Engineer: The site on this Nif11 domain-containing protein mixes small nonpolar side chains with several acidic ones. How does a binder cover the greasy part without stranding those charges away from water? Our candidate is a 72-residue minibinder.

Target: MIIVTPEEISQFRSQLADNPEALAALDAIEECKGNLEAATQLIAVETTDAEVGFKAKEDSNYLENLAQKLSKIICQEEFKELMTGVLTAAIATLAASGNIPVALATPVVIYVAKIKVKDFCEAAKPES

Starting binder: SHIYFANFDEMFNFIMLMVVSRNDRKMKAAGGASPERVAKMQKQLKFFEDLGVVTERELDKFRKLLAKAEGS

Co-folded model of the target and the binder:
Amino acid sequence: MIIVTPEEISQFRSQLADNPEALAALDAIEECKGNLEAATQLIAVETTDAEVGFKAKEDSNYLENLAQKLSKIICQEEFKELMTGVLTAAIATLAASGNIPVALATPVVIYVAKIKVKDFCEAAKPES
Amino acid sequence: SHIYFANFDEMFNFIMLMVVSRNDRKMKAAGGASPERVAKMQKQLKFFEDLGVVTERELDKFRKLLAKAEGS
């Protein structure tokens, strides 16, 4: 379970100040008291045209599963470089390349950043 | 201290409460609910009903709000 602290939320708001959809995602994270899985579920229920949310019970790790579906984008070297600074470009790139709302890409990028992108990509690569 | 839900039932009851609150605020700001808002709320209610872990008391909060939206 990933918890985003109030201090981290404040830092992310600073980084993402020019991105209203990312700020809306941070509002959801704050409303869920830093619980990233709960916030991602709330965002998914509000932003999707329903198909993603309808299997939430069977997908008890919705955030982790969404990140895994996007791993081919996240684990490219070019994307990993975006993860080494402020997260603005990583979020925008993941939303565009992954065809998901920025509001939903935001918690995915935060999740990958908090568990470290290197560790995420090592775990995700049973691809062959 | 960090926020910790004891189980998925607690988490999804909380999420449902947040969705009700957000829809209520948007309806009040707009002076009612557009057909698009009503359709979205119907899909959201269906999601929470099918999830099977949200209490009937909490589902009734959503049903009451949806009834207001449909009557506006």

Analyst: We can compare each mutant with the reference, meaning the best design so far. All the structures and binding outcomes here come from computational prediction, and none is measured.

Engineer: What does I15S do in the binder's first helix?

Analyst: Ile15 rests against the target's Ala38, Gln41 and Leu42. Serine is predicted to diminish binding sharply, and the mutant has no reliable bound pose. It is probably too small and polar to cover that patch.

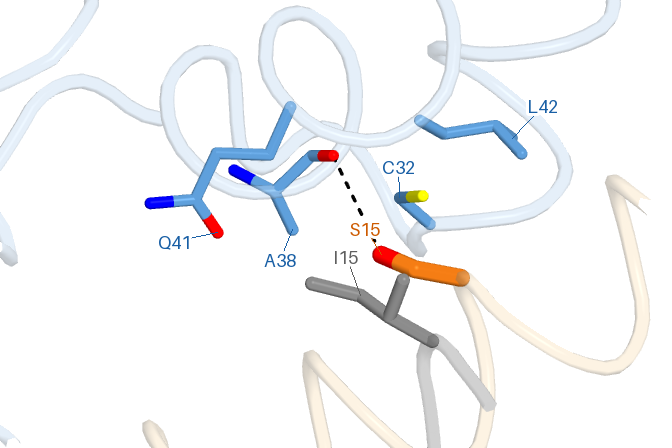
I15S near target Ala38, Gln41 and Leu42, with the old side chain gray, the new one orange and target residues blue. These views use one predicted model apiece and draw its polar contacts as dashes; the text counts only contacts that most of the models share.

Engineer: And threonine, I15T?

Analyst: With the same three contacts at stake, it is predicted to diminish binding, though less than serine. Thr15 touches the target's Leu42 and hydrogen-bonds to Gln41, but misses Ala38. Its branched shape may preserve some of isoleucine's fit, while the hydrogen bond apparently cannot repay the lost nonpolar surface.

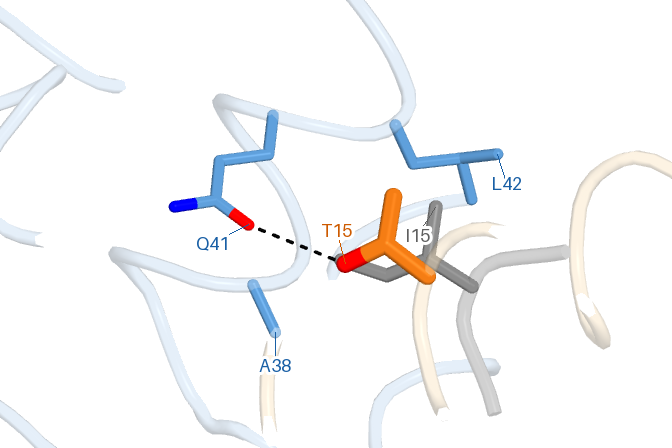
I15T with target Ala38, Gln41 and Leu42.

Engineer: What about a larger side chain, I15W?

Analyst: Trading isoleucine's fit on that target helix for tryptophan brings a large predicted loss of binding. No dependable pose emerges, which suggests that size and shape matter here as well as greasiness.

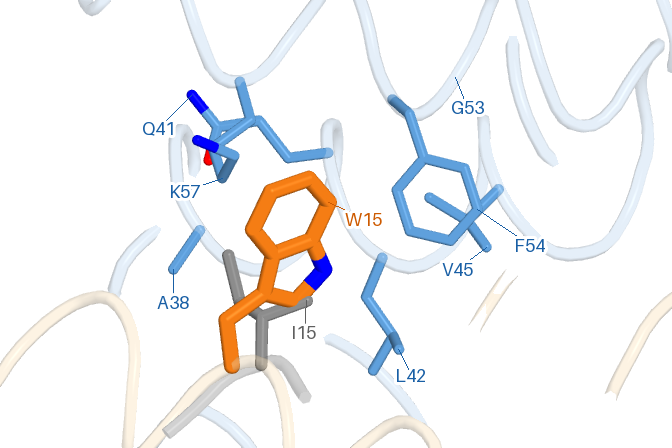
I15W with target residues including Ala38, Gln41, Leu42 and Phe54.

Engineer: How does F48Y fare in the binder's second helix?

Analyst: Phe48 leans on the target's Val45. The replacement is predicted to diminish binding. Tyr48 holds no lasting target contact, although binder Lys26 gains a salt bridge to target Glu46. The added hydroxyl may be awkward in nonpolar surroundings.

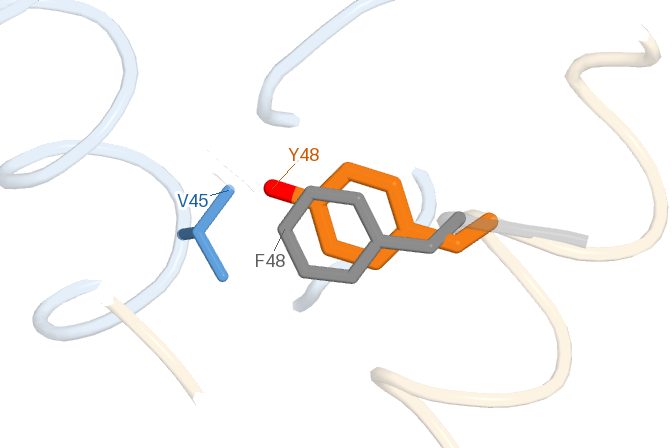
F48Y with target Val45.

Engineer: The target is acidic. What happens with I15K?

Analyst: Ile15's own partners, Ala38, Gln41 and Leu42, are uncharged. Lysine is predicted to diminish binding greatly, leaving the binder's placement uncertain. Burying a charge on that patch is probably costly, whatever acids lie around it.

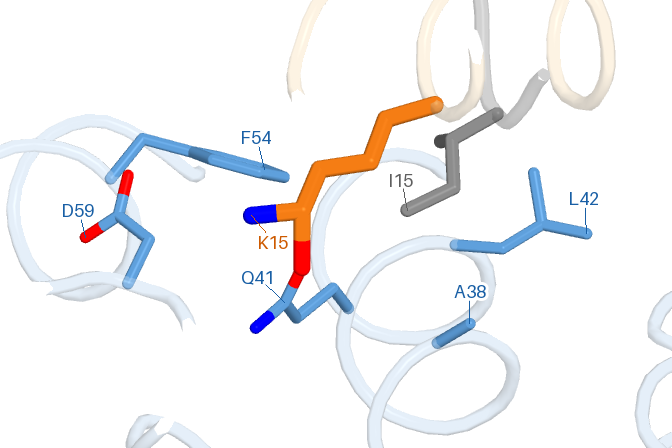
I15K with target Ala38, Gln41, Leu42, Phe54 and Asp59.

Engineer: Farther along the first helix, what about R22Y?

Analyst: Arg22 forms salt bridges with the target's Glu31 and Glu46 and lies against Leu42. Predicted binding falls steeply with tyrosine. There is no trustworthy pose to inspect, but a neutral ring cannot reproduce those charge pairs, which likely explains the loss.

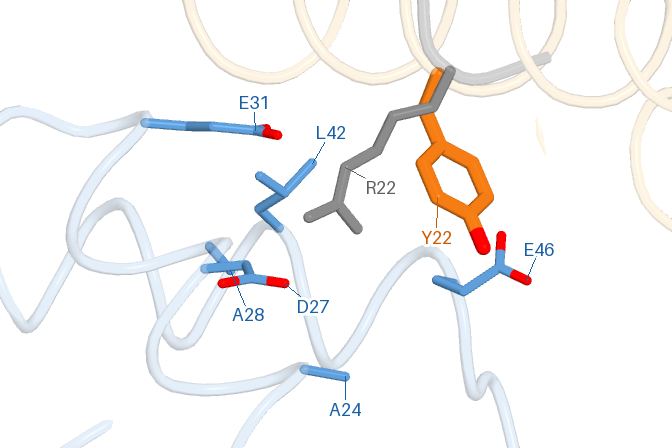
R22Y with target residues including Glu31, Leu42 and Glu46.

Engineer: And L51V, in the second helix?

Analyst: Leu51 touches Ala56 in a target loop. Valine leaves predicted binding about level, so the reference stays. It only grazes target Lys57, suggesting that leucine's contact is dispensable.

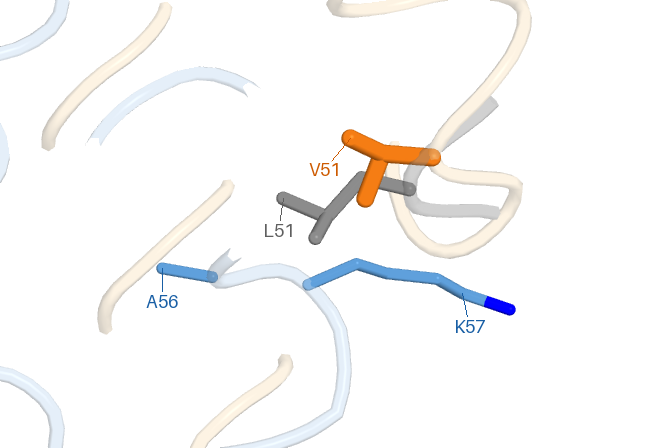
L51V with target Ala56 and Lys57.

Engineer: What does R22H do?

Analyst: This also removes the arginine that spans the target's two glutamates. It is predicted to diminish binding severely, with no convincing pose. Histidine is shorter and mostly neutral, so both replacements point to a need for positive charge with reach.

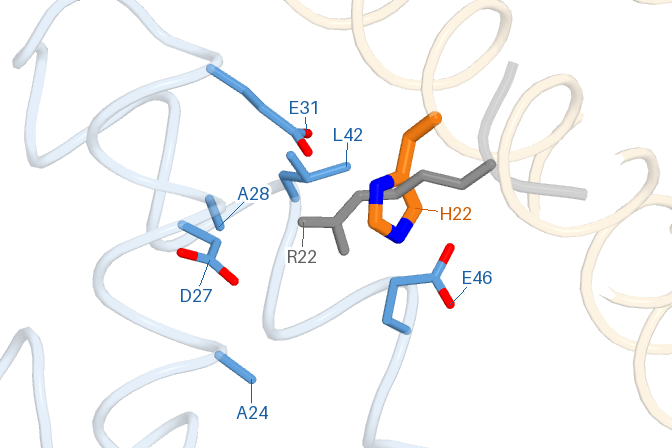
R22H with target residues including Glu31, Leu42 and Glu46.

Engineer: How about F48V?

Analyst: It removes the ring that meets target Val45. Predicted binding is essentially unchanged, and Phe48 stays. Val48 has no persistent target contact either, so losing that contact alone seems not to explain the tyrosine result. The hydroxyl or extra length is a likelier cause.

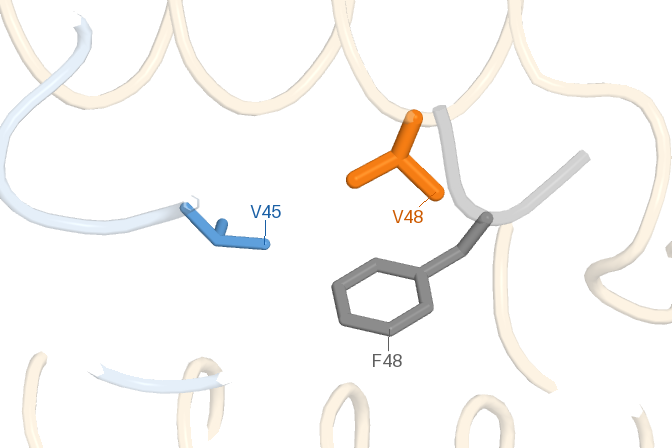
F48V with target Val45.

Engineer: What about H2P, in the binder's N-terminal loop?

Analyst: His2 sits against the target's Ile3. Proline is predicted to boost binding, and this mutant becomes the reference. Pro2 keeps that contact, while binder Phe8 gains contacts with target Glu58 and Asp59. Proline may stiffen the loop and offer the isoleucine a less polar partner.

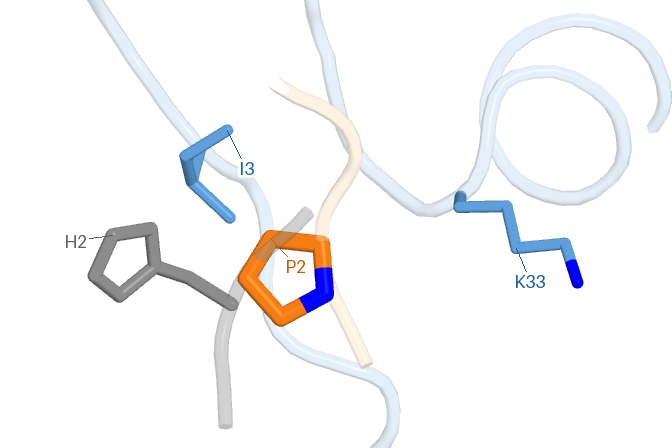
H2P with target Ile3 and Lys33.

Engineer: And I3L, at the binder's own Ile3?

Analyst: That residue touches target Lys33, and its backbone hydrogen-bonds to Asn35. Leucine makes no clear difference to predicted binding and is not kept. It preserves both interactions and also reaches target Cys32, apparently to little effect.

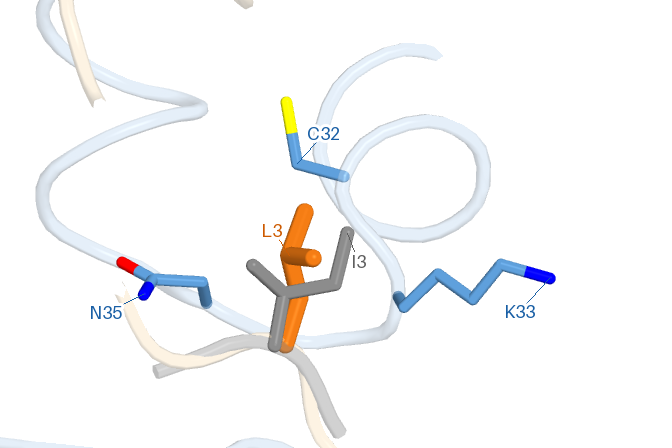
I3L with target Cys32, Lys33 and Asn35.

Engineer: Next door, what does Y4I do?

Analyst: In this reference, Tyr4 lies against the target's Met1 and Ile3. Predicted binding holds steady, and tyrosine remains. Ile4 keeps only the Met1 contact, so the ring seems unnecessary.

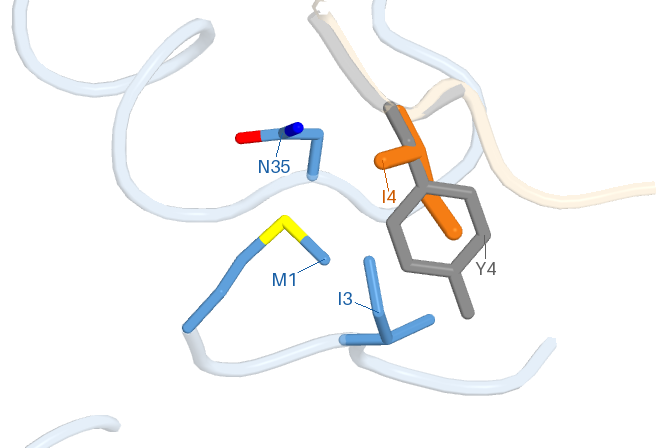
Y4I with target Met1, Ile3 and Asn35.

Engineer: Back in the first helix, how does I15N compare?

Analyst: Ile15 now contacts target Gln41 and Leu42. Asparagine is predicted to diminish binding heavily. It hydrogen-bonds to the backbone of target Ala38 but gives up both packing contacts. As with threonine, a polar bond seems a poor exchange for nonpolar fit.

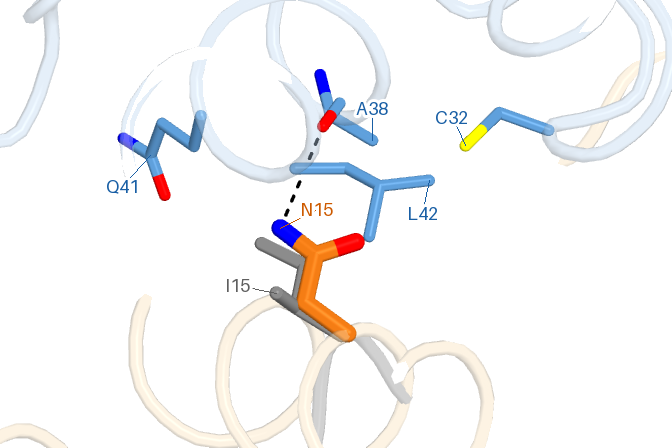
I15N with target Cys32, Ala38, Gln41 and Leu42.

Engineer: What about F5L in the loop?

Analyst: Phe5 covers the target's Ala38. Leucine is predicted to diminish binding. It finds no stable target contact, and the backbone hydrogen bond from binder Ile3 to target Asn35 disappears. Leucine may lack the reach and flat face needed here.

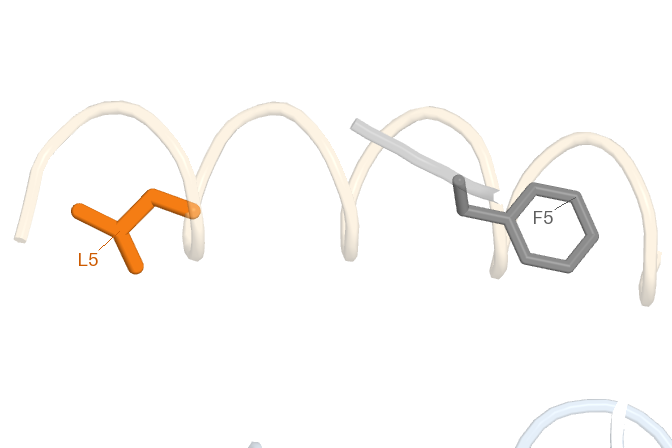
F5L, with the old binder laid onto the new pose.

Engineer: And F5Y, which retains a ring?

Analyst: Starting from the same Ala38 contact, this replacement is also predicted to diminish binding. Tyr5 fails to settle on the target, and binder Tyr4 loses touch with target Ile3. Together, the two mutants suggest a preference for a wholly nonpolar ring.

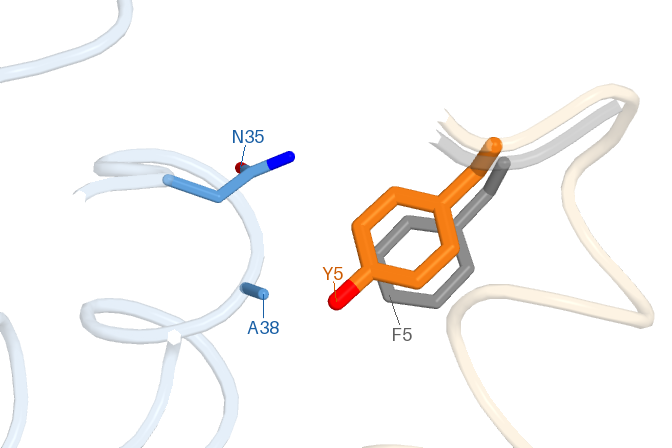
F5Y with target Asn35 and Ala38.

Engineer: What happens with F12M in the first helix?

Analyst: Phe12 presses against target Gln41. Methionine is predicted to boost binding and joins Pro2 in the reference. Met12 only brushes Gln41, but binder Ile15 regains its contact with target Ala38. A slimmer, flexible side chain may let the helix seat better.

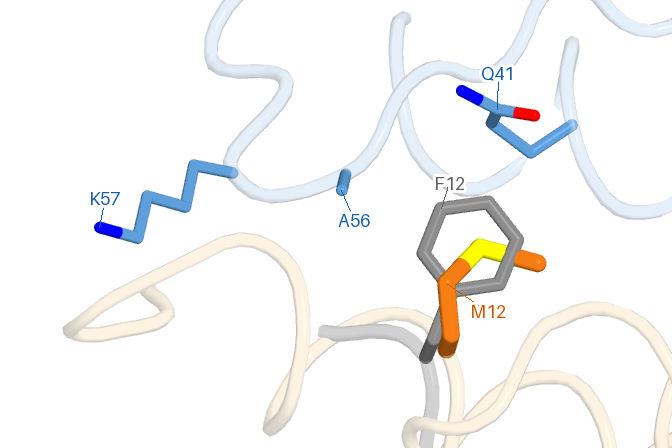
F12M with target Gln41, Ala56 and Lys57.

Engineer: And F47Y in the second helix?

Analyst: Phe47 currently meets target Val45. Tyrosine is predicted to boost binding, so it is carried forward too. Tyr47 touches both Val45 and the target's Phe54, and that aromatic contact may account for the gain. The contacts show no specific role for the hydroxyl.

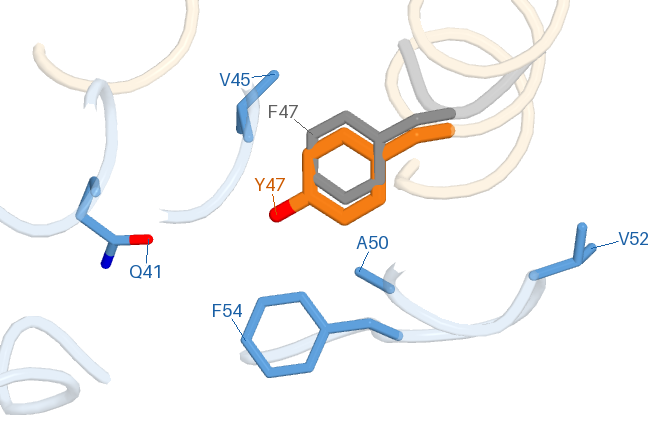
F47Y with target residues including Val45 and Phe54.

Engineer: What does I3Q do in the binder's loop?

Analyst: Ile3 still touches target Lys33 and bonds through its backbone to Asn35. Predicted binding is about the same with glutamine, so the reference stands. Gln3 retains both interactions and adds a backbone-to-backbone hydrogen bond with Lys33. Backbone placement seems to matter more here than side-chain identity.

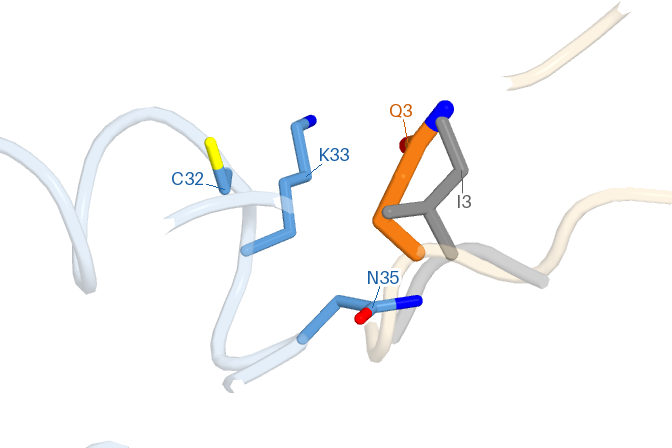
I3Q with target Cys32, Lys33 and Asn35.

Engineer: Which design ranks highest overall?

Analyst: The one carrying H2P, F12M and F47Y. Together they are predicted to boost binding greatly over the start, and the interface is modelled with confidence.

Final binder: SPIYFANFDEMMNFIMLMVVSRNDRKMKAAGGASPERVAKMQKQLKYFEDLGVVTERELDKFRKLLAKAEGS

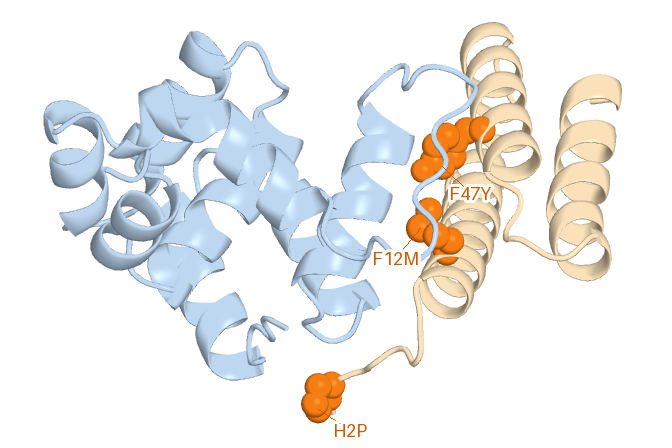
The whole final complex, with the target pale blue, the binder pale orange and side chains that differ from the start as orange spheres.

Engineer: So what does this target want from a binder?

Analyst: The predictions favor a nonpolar center with positive charge at its edge. Binder position 15 prefers isoleucine against target Ala38, Gln41 and Leu42, and position 22 prefers arginine spanning Glu31 and Glu46. Around them, the favored binder residues are Phe5 on target Ala38, Pro2 on target Ile3, a flexible Met12, and Tyr47 against target Val45 and Phe54.

Binder positions 3, 4 and 51 tolerate the replacements tried, and 48 accepts valine. The predictions argue against polar, charged or oversized residues at 15, neutral rings at 22, leucine or tyrosine at 5, and tyrosine at 48. The same added hydroxyl is favored at 47 and disfavored next door, so each side chain has to be judged by its own surroundings.